# Shaping a nanobody interface with a GCN5-related N-acetyltransferase

The target was a GCN5-related N-acetyltransferase.

Target sequence: MTQIEPKTADLVAHYAVLTKETMPELARTTHRHWPVKNDHCFQRIVLDTVCGGVWYDHLARPAYKHLTRAQALQAISLCSDIIDGTADLNALNKQSLVWRGKLS

Starting nanobody, numbered sequentially rather than by an antibody scheme: QVQLVESGGALVQPGGSLRLSCAASGFTIEYRILSWYRQAPGKEREWVAAIYSIRISASYEDSVKGRFTISRDDARNTVYLQMNSLKPEDTAVYYCARFQAGGPGENFYWGQGTQVTVSS

Structure prediction before any mutation:
């Protein structure tokens, strides 16, 4: 299948809205039991998970300028799965912290 | 189970209009990207339009801009494609799609498709 779908820039913009605006708002309203509430925490968890480790070891900064199309799709899908509960945010947060040496 | 069911395809004359529907089940469309693709006889499946979260409205393939409008009704879990000023080259099977994470390459959940024919 040829690559004619939404441009990478559009996908990255969608990911940014989800982590910077949507998920923080959900954490304060309908998802108050989530272990994190701030955009930086959602970005950490999602980028670490997509990269399989501390994302700074895999992506140049700033991350949004360096996501591949595949990584952007994976990030959006993960955000969506977190929101509808099919991905376990608690477990993903713990794994991110383990990779960063902040949890054993 | 993720399922997408398209409907609304018909035979229309050039210049006519048609609205396609995609009913989703097994997931909530809110906060997901949903897309329409189409496949004309003898051609590869091509992207037509995508709808994003409320704050990142929609995007379109150049040949349909200004003629097609993608929209959604979160309460009905349904995505729409309003097609105006239809041309013979719009003739195709139209598919609703959602990205499927995992596996090799870019995989999607697809509907069965709905046939749109634009002909005199």
């Amino acid at each position: 299948m040829t690559q004619i779908e939404p441009k990478t820039a559009d996908l990255v913009a969608h990911y940014a809205v989800l982590t910077k605006e949507t998920m923080p708002e959900l954490a304060r309203t309908t998802h108050r039991h989530w272990p994190v509430k701030n955009d930086h925490c959602f970005q950490r968890i999602v980028l670490d998970t997509v990269c399989g480790g501390v994302w700074y070891d895999h992506l140049a900064r700033p991350a949004y300028k360096h996501l591949t199309r595949a990584q952007a799709l994976q990030a959006i899908s993960l955000c969506s799965d977190i929101i509808d509960g099919t991905a376990d945010l608690n477990a993903l947060n713990k794994q991110s912290l383990v990779w960063r040496g902040k949890l054993s | 189970q993720v399922q997408l069911v398209e409907s609304g395809g018909a035979l229309v004359q050039p210049g006519g209009s048609l609205r396609l529907s995609c009913a989703a089940s097994g997931f909530t469309i809110e906060y997901r990207i949903l897309s329409w693709y189409r496949q004309a006889p003898g051609k590869e499946r091509e992207w037509v339009a995508a709808i994003y979260s409320i704050r990142i409205s929609a995007s379109y393939e150049d040949s349909v801009k200004g003629r097609f409008t993608i929209s959604r009704d979160d309460a009905r879990n349904t995505v729409y494609l309003q097609m105006n000023s239809l041309k013979p080259e719009d003739t195709a099977v139209y598919y609703c799609a959602r990205f499927q994470a995992g596996g090799p390459g870019e995989n999607f959940y697809w509907g069965q498709g709905t046939q749109v024919t634009v002909s005199s």

All structures and outcomes here were computed, so every verdict reflects a prediction and not a measured affinity.

## The CDR1 and CDR2 contacts

The first candidate introduced Tyr52Thr and Phe108Tyr into the starting binder, the initial parent. Tyr52, in CDR2, had rested against target Pro6, while Phe108, in CDR3, only grazed target Glu5. Predicted binding strength was lower than for the parent. The variant could not be placed reliably on the target. Threonine may have been too short to replace the ring, although either mutation could have been responsible.

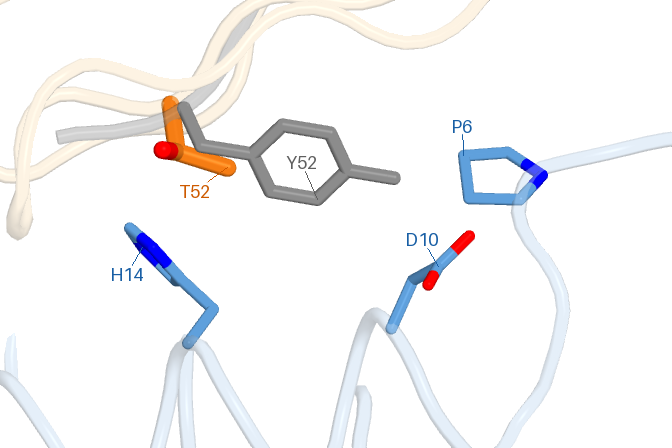
Tyr52Thr overlaid on the parent's pose, with the old side chain in gray, the new one in orange, and target Pro6, Asp10 and His14 in blue. Dashes in these pictures mark polar contacts in a single prediction; the description keeps to bonds found in a majority of the models.

The next candidate combined Arg32Ser in CDR1 with Arg55Ile in CDR2. Arg32 had touched target Ser80 and formed salt bridges with Asp81 and Asp84; Arg55 had touched target Val17 and paired with Glu21. This binder was modelled as a weaker hit than the parent. Its position was uncertain, but neither replacement carried a charge, which probably left the target's carboxylates without partners.

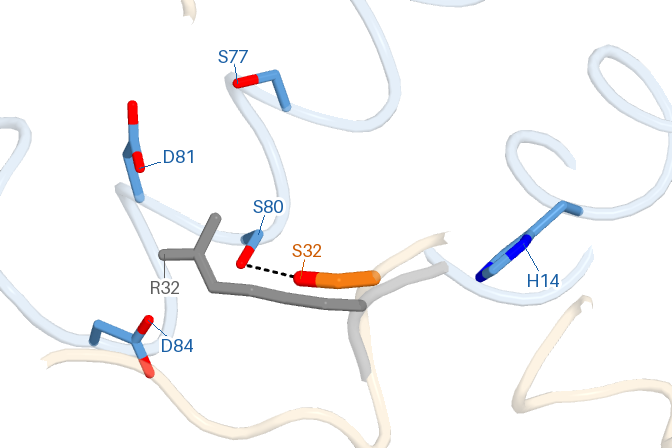
Arg32Ser beside target Ser80, Asp81 and Asp84.

Tyr52His and Ile56Tyr both altered CDR2, where Tyr52 had met target Pro6 and Ile56 had lain against target His14 and Val17. The prediction made this pair a loser for binding. No dependable complex emerged. A smaller, more polar ring at 52 or a bulkier side chain at 56 may have fitted poorly.

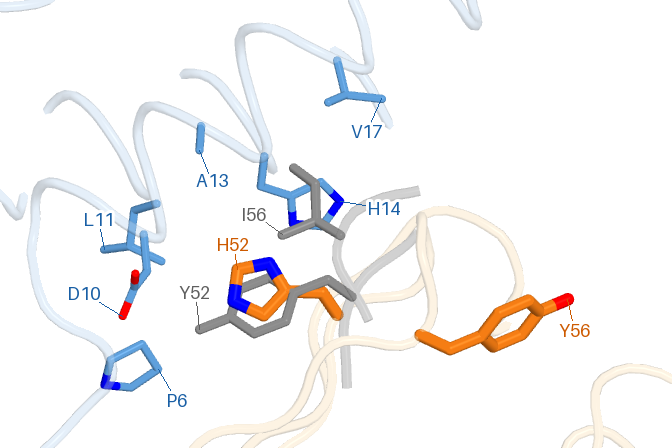
Tyr52His and Ile56Tyr near target Pro6, His14 and Val17.

Tyr31Gln and Arg32Leu changed neighbors in CDR1. Tyr31 had nestled against target Leu18, Thr22 and Ile83, with a backbone hydrogen bond to Ser80, and Arg32 had bridged target Asp81 and Asp84. The mutations were expected to weaken the complex greatly. No trustworthy contacts could be assigned, but the pair plausibly sacrificed aromatic packing and charge pairing at once.

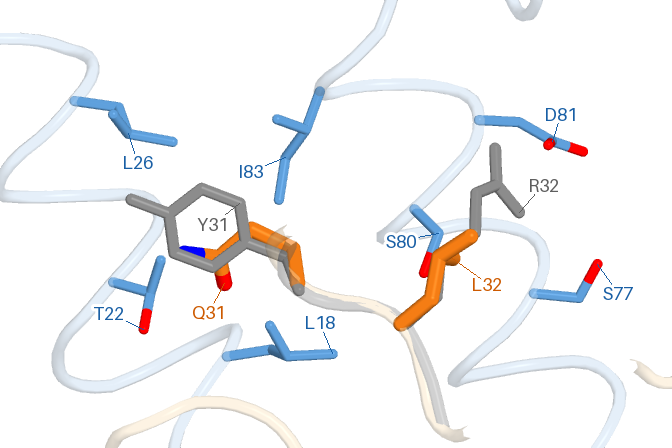
Tyr31Gln and Arg32Leu overlaid on the parent's pose, with target Leu18, Thr22, Ser80, Asp81 and Ile83.

Tyr31Arg and Arg32Asn replaced the same packing ring and salt-bridging arginine. Computed binding strength fell far below the parent's, and the binder found no clear placement. Shifting the positive charge by one residue may have aimed it at the largely nonpolar patch around target Leu18 and Ile83, away from the aspartates.

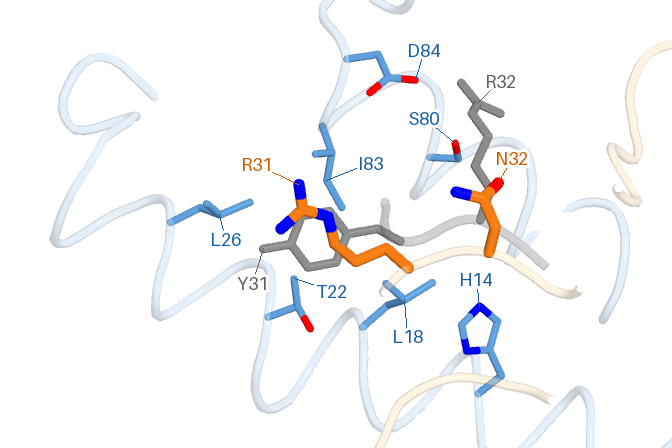
Tyr31Arg and Arg32Asn among target Leu18, Thr22, Ile83 and Asp84.

## CDR3 and the other loops along the target helices

Phe99Asn and Ala101Gln lay in CDR3. Phe99 had pressed against target Leu73 and Ser77, and Ala101 had just reached that serine. The resulting binder was predicted to be a far weaker hit than the parent. Its geometry was unresolved. A small polar amide would probably cover the leucine poorly, though crowding by the new glutamine was also possible.

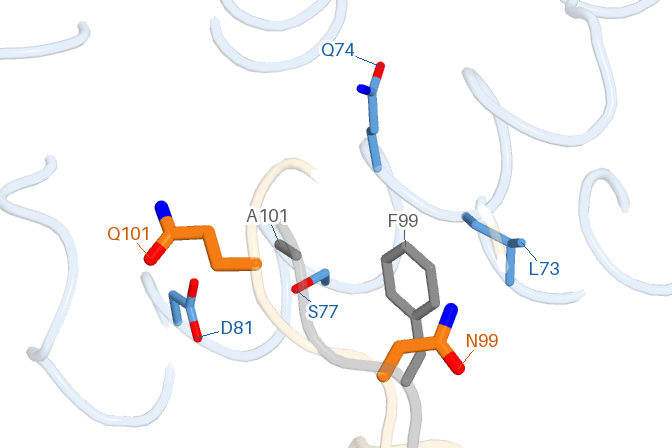
Phe99Asn and Ala101Gln facing target Leu73, Gln74, Ser77 and Asp81.

Arg55Lys and Phe99Ser changed the binder's partner for target Glu21 and its ring over target Leu73. The combination counted as a predicted loser for binding, and it yielded no reliable structure. Because lysine preserved the charge while serine discarded the ring, lost packing seemed the likelier cause, although the two effects were not separated.

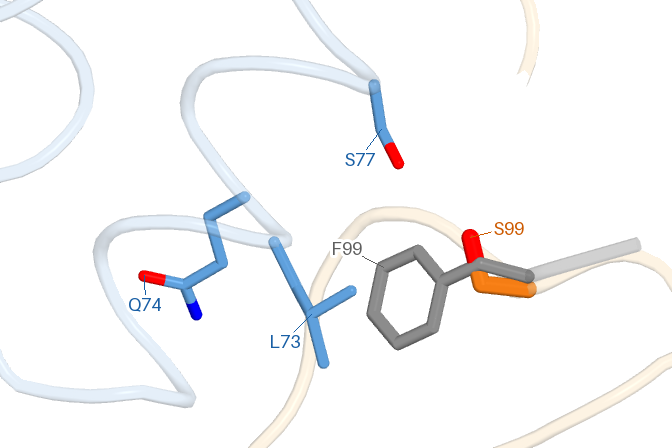
Phe99Ser beside target Leu73, Gln74 and Ser77.

Tyr52Phe and Ile56Leu revisited the CDR2 residues that had touched target Pro6 and target His14 and Val17, respectively. They were expected to leave the complex about as stable as before, and the parent was retained. Phe52 contacted target Pro6, Asp10 and His14, whereas Leu56 made no lasting contact and binder Arg55 left target Val17. Gains and losses may have cancelled, and the tyrosine hydroxyl appeared dispensable here.

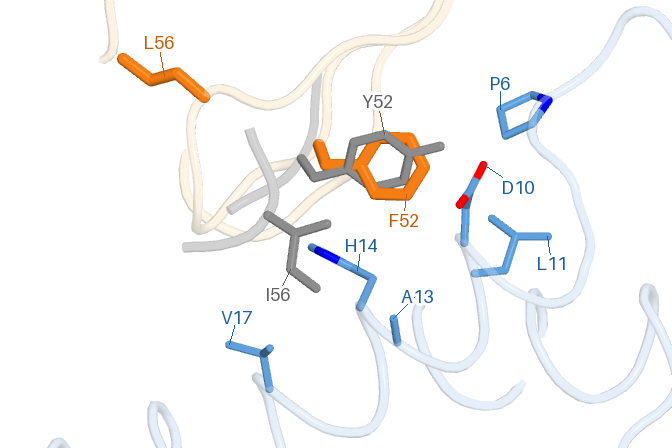
Tyr52Phe and Ile56Leu with target Pro6, Asp10, His14 and Val17.

Ile33Ala came with Arg55Gly. Ile33, in CDR1, had contacted target His14 and Ile76, and Arg55 had engaged target Val17 and Glu21. Modelled binding strength was lower than for the parent. No convincing pose resulted; shortening both side chains presumably cost nonpolar contact as well as a salt bridge.

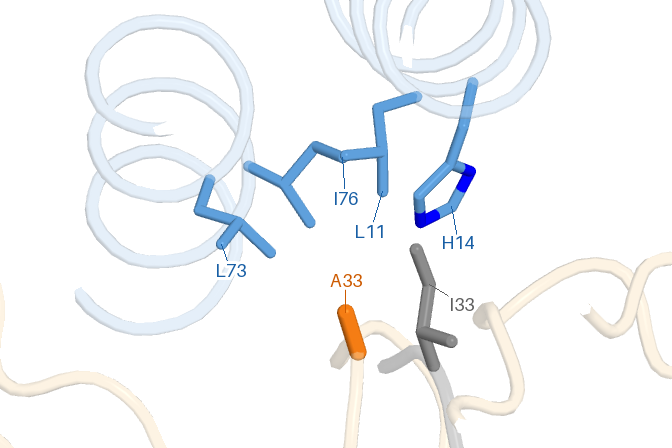
Ile33Ala near target Leu11, His14, Leu73 and Ile76.

Tyr52Phe was then paired with Ile56Met, again replacing the residues against target Pro6, His14 and Val17. This binder was computed to be a hit comparable to the parent and was not carried forward. Phe52 again reached target Pro6, Asp10 and His14, Met56 held no persistent contact, and binder Arg55 lost target Val17. Flexible methionine apparently offered no more than leucine had.

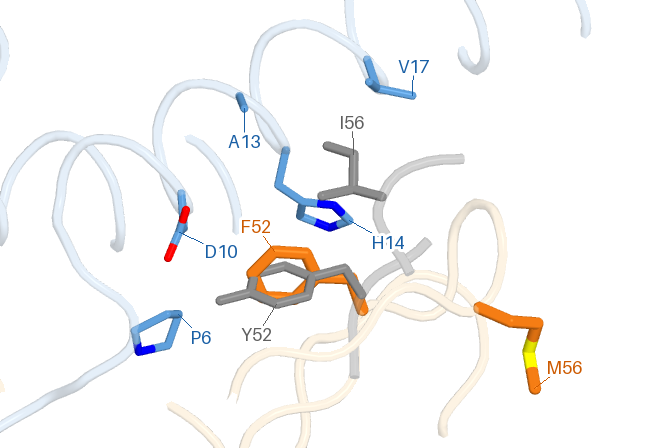
Tyr52Phe and Ile56Met with target Pro6, Asp10, His14 and Val17.

Arg32Lys and Phe99Gly altered the binder's contacts with target Asp81 and Asp84 and with target Leu73 and Ser77. The prediction marked the pair as a heavy loser for binding, without settling on a bound arrangement. Lysine may have spanned two carboxylates less readily than arginine, while glycine removed the ring and could have loosened CDR3.

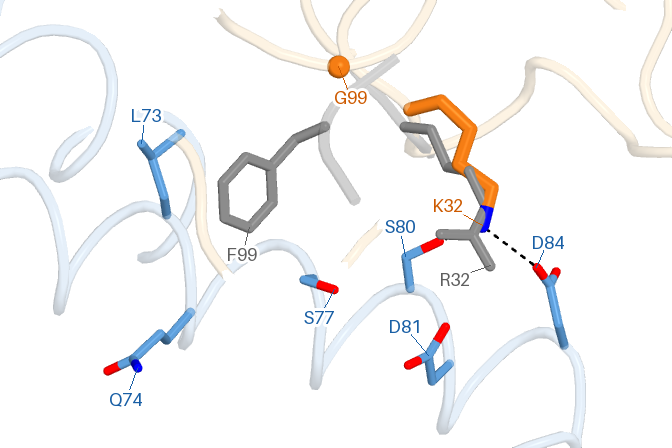
Arg32Lys and Phe99Gly along target Leu73, Ser77, Asp81 and Asp84.

Ser53Asp in CDR2 and Ala101Pro in CDR3 replaced residues that had only brushed target His14 and Ser77, respectively. They were expected to strengthen the complex greatly, and this candidate became the parent. Asp53 made a backbone hydrogen bond with target His14 and leaned on Val17, while Pro101 met target Gln74 and Ser77.

Elsewhere, binder Tyr31 gained a backbone hydrogen bond with target His14, and binder Arg55 exchanged its contact with target Val17 for a hydrogen bond to Thr22. Binder Glu106 lost its packing and salt bridge with target Arg69. Closer seating of the loops, perhaps helped by proline's rigid backbone, may have outweighed that loss, but neither mutation could be credited alone.

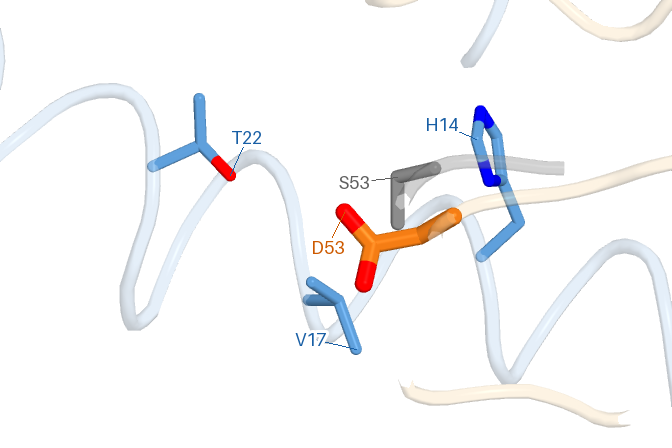
Ser53Asp beside target His14, Val17 and Thr22.

## Around target His14 and Pro6

Ile33Val and Arg98His came next. Ile33 had touched target His14 and Ile76, while Arg98, in CDR3, scarcely reached target Asp81. Predicted binding strength was higher than for the parent, and both mutations were carried forward. Val33 kept those contacts and added target Leu11; His98 had no consistent contact. Valine may have fitted more snugly while preserving the branched surface that alanine lacked, though an indirect effect of His98 remained possible.

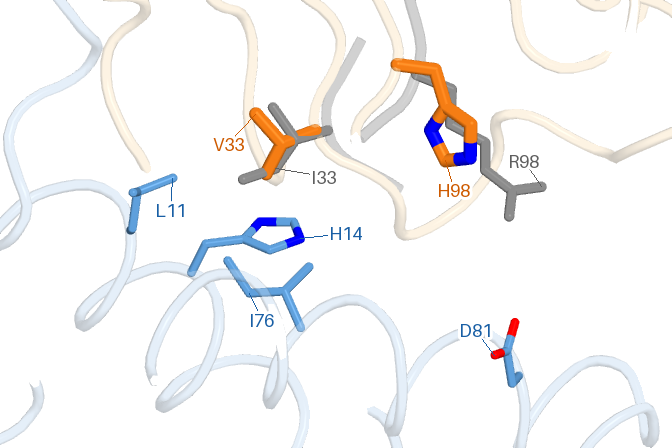
Ile33Val and Arg98His with target Leu11, His14, Ile76 and Asp81.

Tyr52Thr and Pro101Ser were made in this new parent, where Tyr52 lay against target Asp10 and His14 and Pro101 against target Ser77. The binder was modelled as a far weaker hit. Its contacts could not be established, but losing the aromatic surface, the backbone restraint or both offered a reasonable explanation.

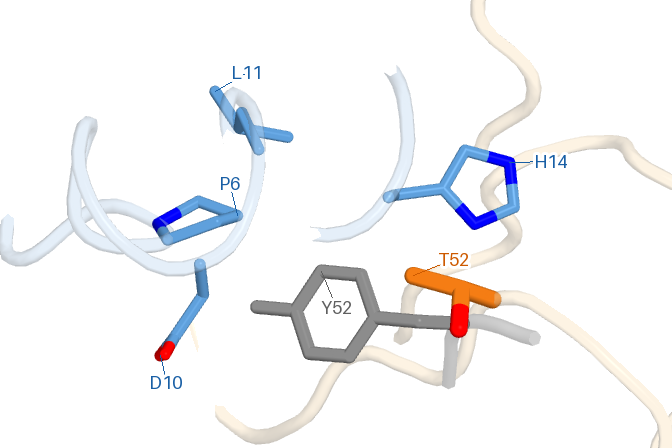
Tyr52Thr overlaid on the parent's pose, near target Pro6, Asp10, Leu11 and His14.

Ala50Gly and Tyr52Val changed the binder's methyl group on target Pro6 and its ring on target Asp10 and His14. The pair was a predicted loser for binding by a wide margin. No well-defined complex was obtained. Both replacements were smaller and may have left a gap beneath CDR2.

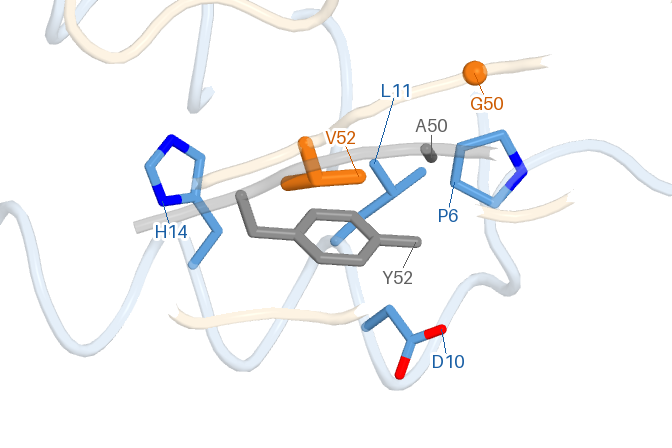
Ala50Gly and Tyr52Val facing target Pro6, Asp10, Leu11 and His14.

## The CDR2 and CDR3 surfaces

Arg55Gly was combined with Phe108His. In this parent, Arg55 touched target Val17, paired with Glu21 and hydrogen-bonded to Thr22, while Phe108 skimmed target Arg69. The mutations were expected to weaken the complex sharply. The pose was indeterminate, but glycine could replace none of arginine's side-chain interactions, making position 55 the more probable cause.

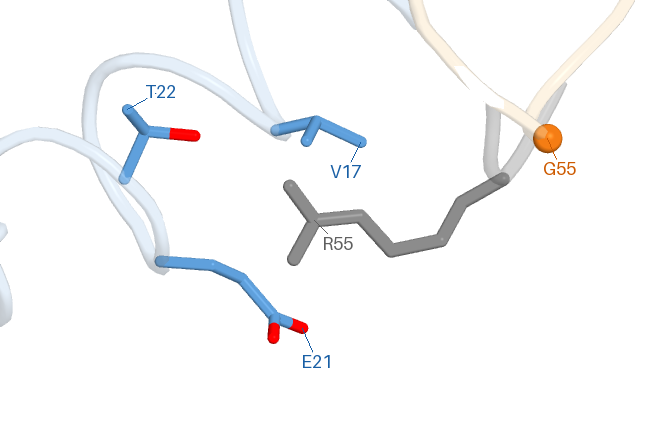
Arg55Gly overlaid on the parent's pose, beside target Val17, Glu21 and Thr22.

Ile56His and Phe108Asn followed. Ile56 had covered target Ala13, His14 and Val17, whereas Phe108 made only glancing contact with target Arg69. Computed binding strength was far lower than for the parent, with no secure placement. A polar ring may have suited that mostly nonpolar patch poorly, or Phe108 may have supported the binder's own loop.

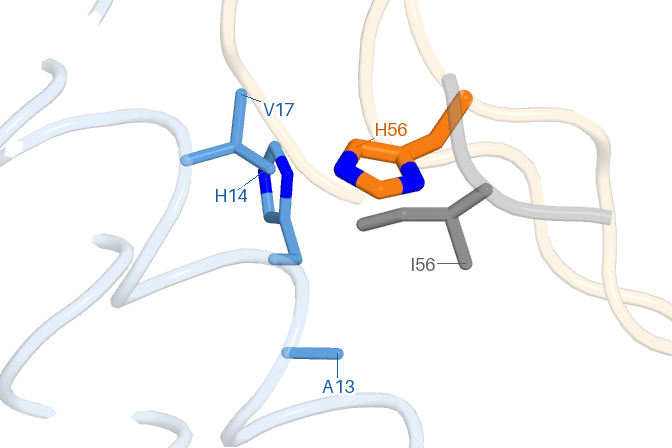
Ile56His against target Ala13, His14 and Val17.

Asp53Phe accompanied Glu106Ser. Asp53 had touched target Val17 and shared a backbone hydrogen bond with His14; Glu106 no longer had a regular partner on the target. This binder was predicted to be a far weaker hit than the parent. No credible docking emerged, perhaps because a bulky ring could not fit where CDR2 approached the helix so closely.

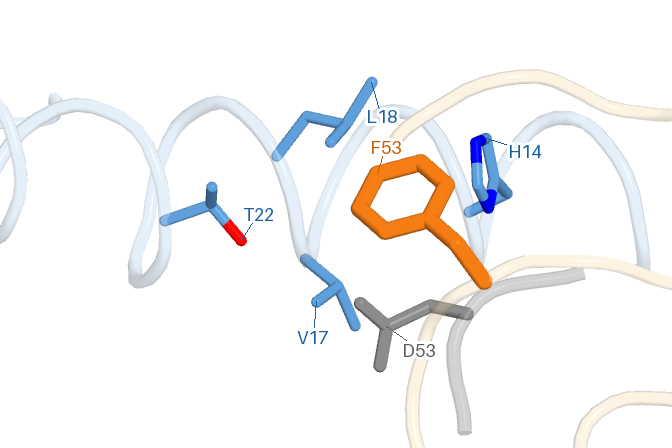
Asp53Phe overlaid on the parent's pose, with target His14, Val17, Leu18 and Thr22.

Ser35Thr and Phe99Tyr changed a CDR1 residue that grazed target Pro6 and the CDR3 ring over target Leu73, Gln74 and Ser77. The prediction made the pair a winner for binding, and both were kept. Thr35 and Tyr99 made the same contacts as their predecessors, so these did not explain the gain. However, binder Trp47 now reached target Gln3, and binder Gln100 hydrogen-bonded to target Asp81, suggesting a small adjustment across the interface.

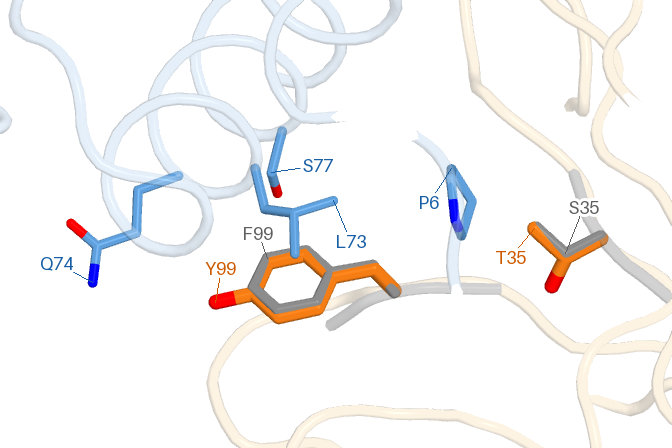
Ser35Thr and Phe99Tyr with target Pro6, Leu73, Gln74 and Ser77.

## The interface as a whole

The best design carried Ile33Val, Ser35Thr, Ser53Asp, Arg98His, Phe99Tyr and Ala101Pro. It was predicted to bind far better than the starting nanobody, with a confidently modelled interface.

Final sequence: QVQLVESGGALVQPGGSLRLSCAASGFTIEYRVLTWYRQAPGKEREWVAAIYDIRISASYEDSVKGRFTISRDDARNTVYLQMNSLKPEDTAVYYCAHYQPGGPGENFYWGQGTQVTVSS

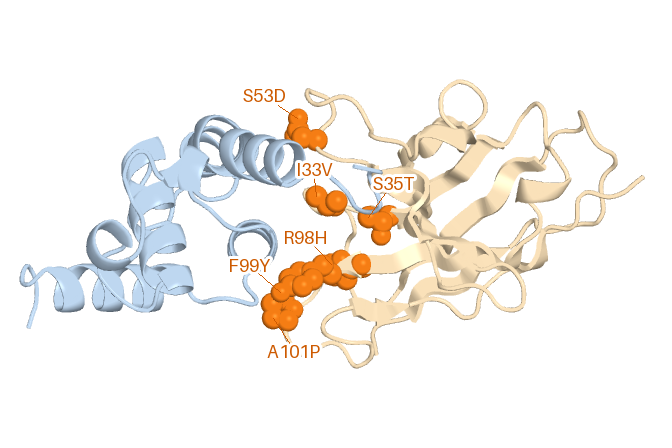
The whole final complex, with the target in pale blue, the binder in pale orange and side chains that differ from the start as orange spheres.

The predictions favored aromatic rings at three binder positions: 31 against target Leu18, Thr22 and Ile83; 52 against target Asp10 and His14; and 99 against target Leu73, Gln74 and Ser77. Either tyrosine or phenylalanine served at 52 and 99. They also favored arginines at 32, facing target Asp81 and Asp84, and at 55, facing target Glu21.

Around these anchors, the preferred binder placed Val33, Asp53 and Ile56 near target His14, Pro101 on target Ser77, and Trp47 and Ala50 on the target loop containing Pro6. Because mutations came in pairs, each individual preference remained an inference. Taken together, the predictions argued against replacing the three rings with small or strongly polar residues, removing either arginine, or putting a bulky ring at 53 or a polar ring at 56.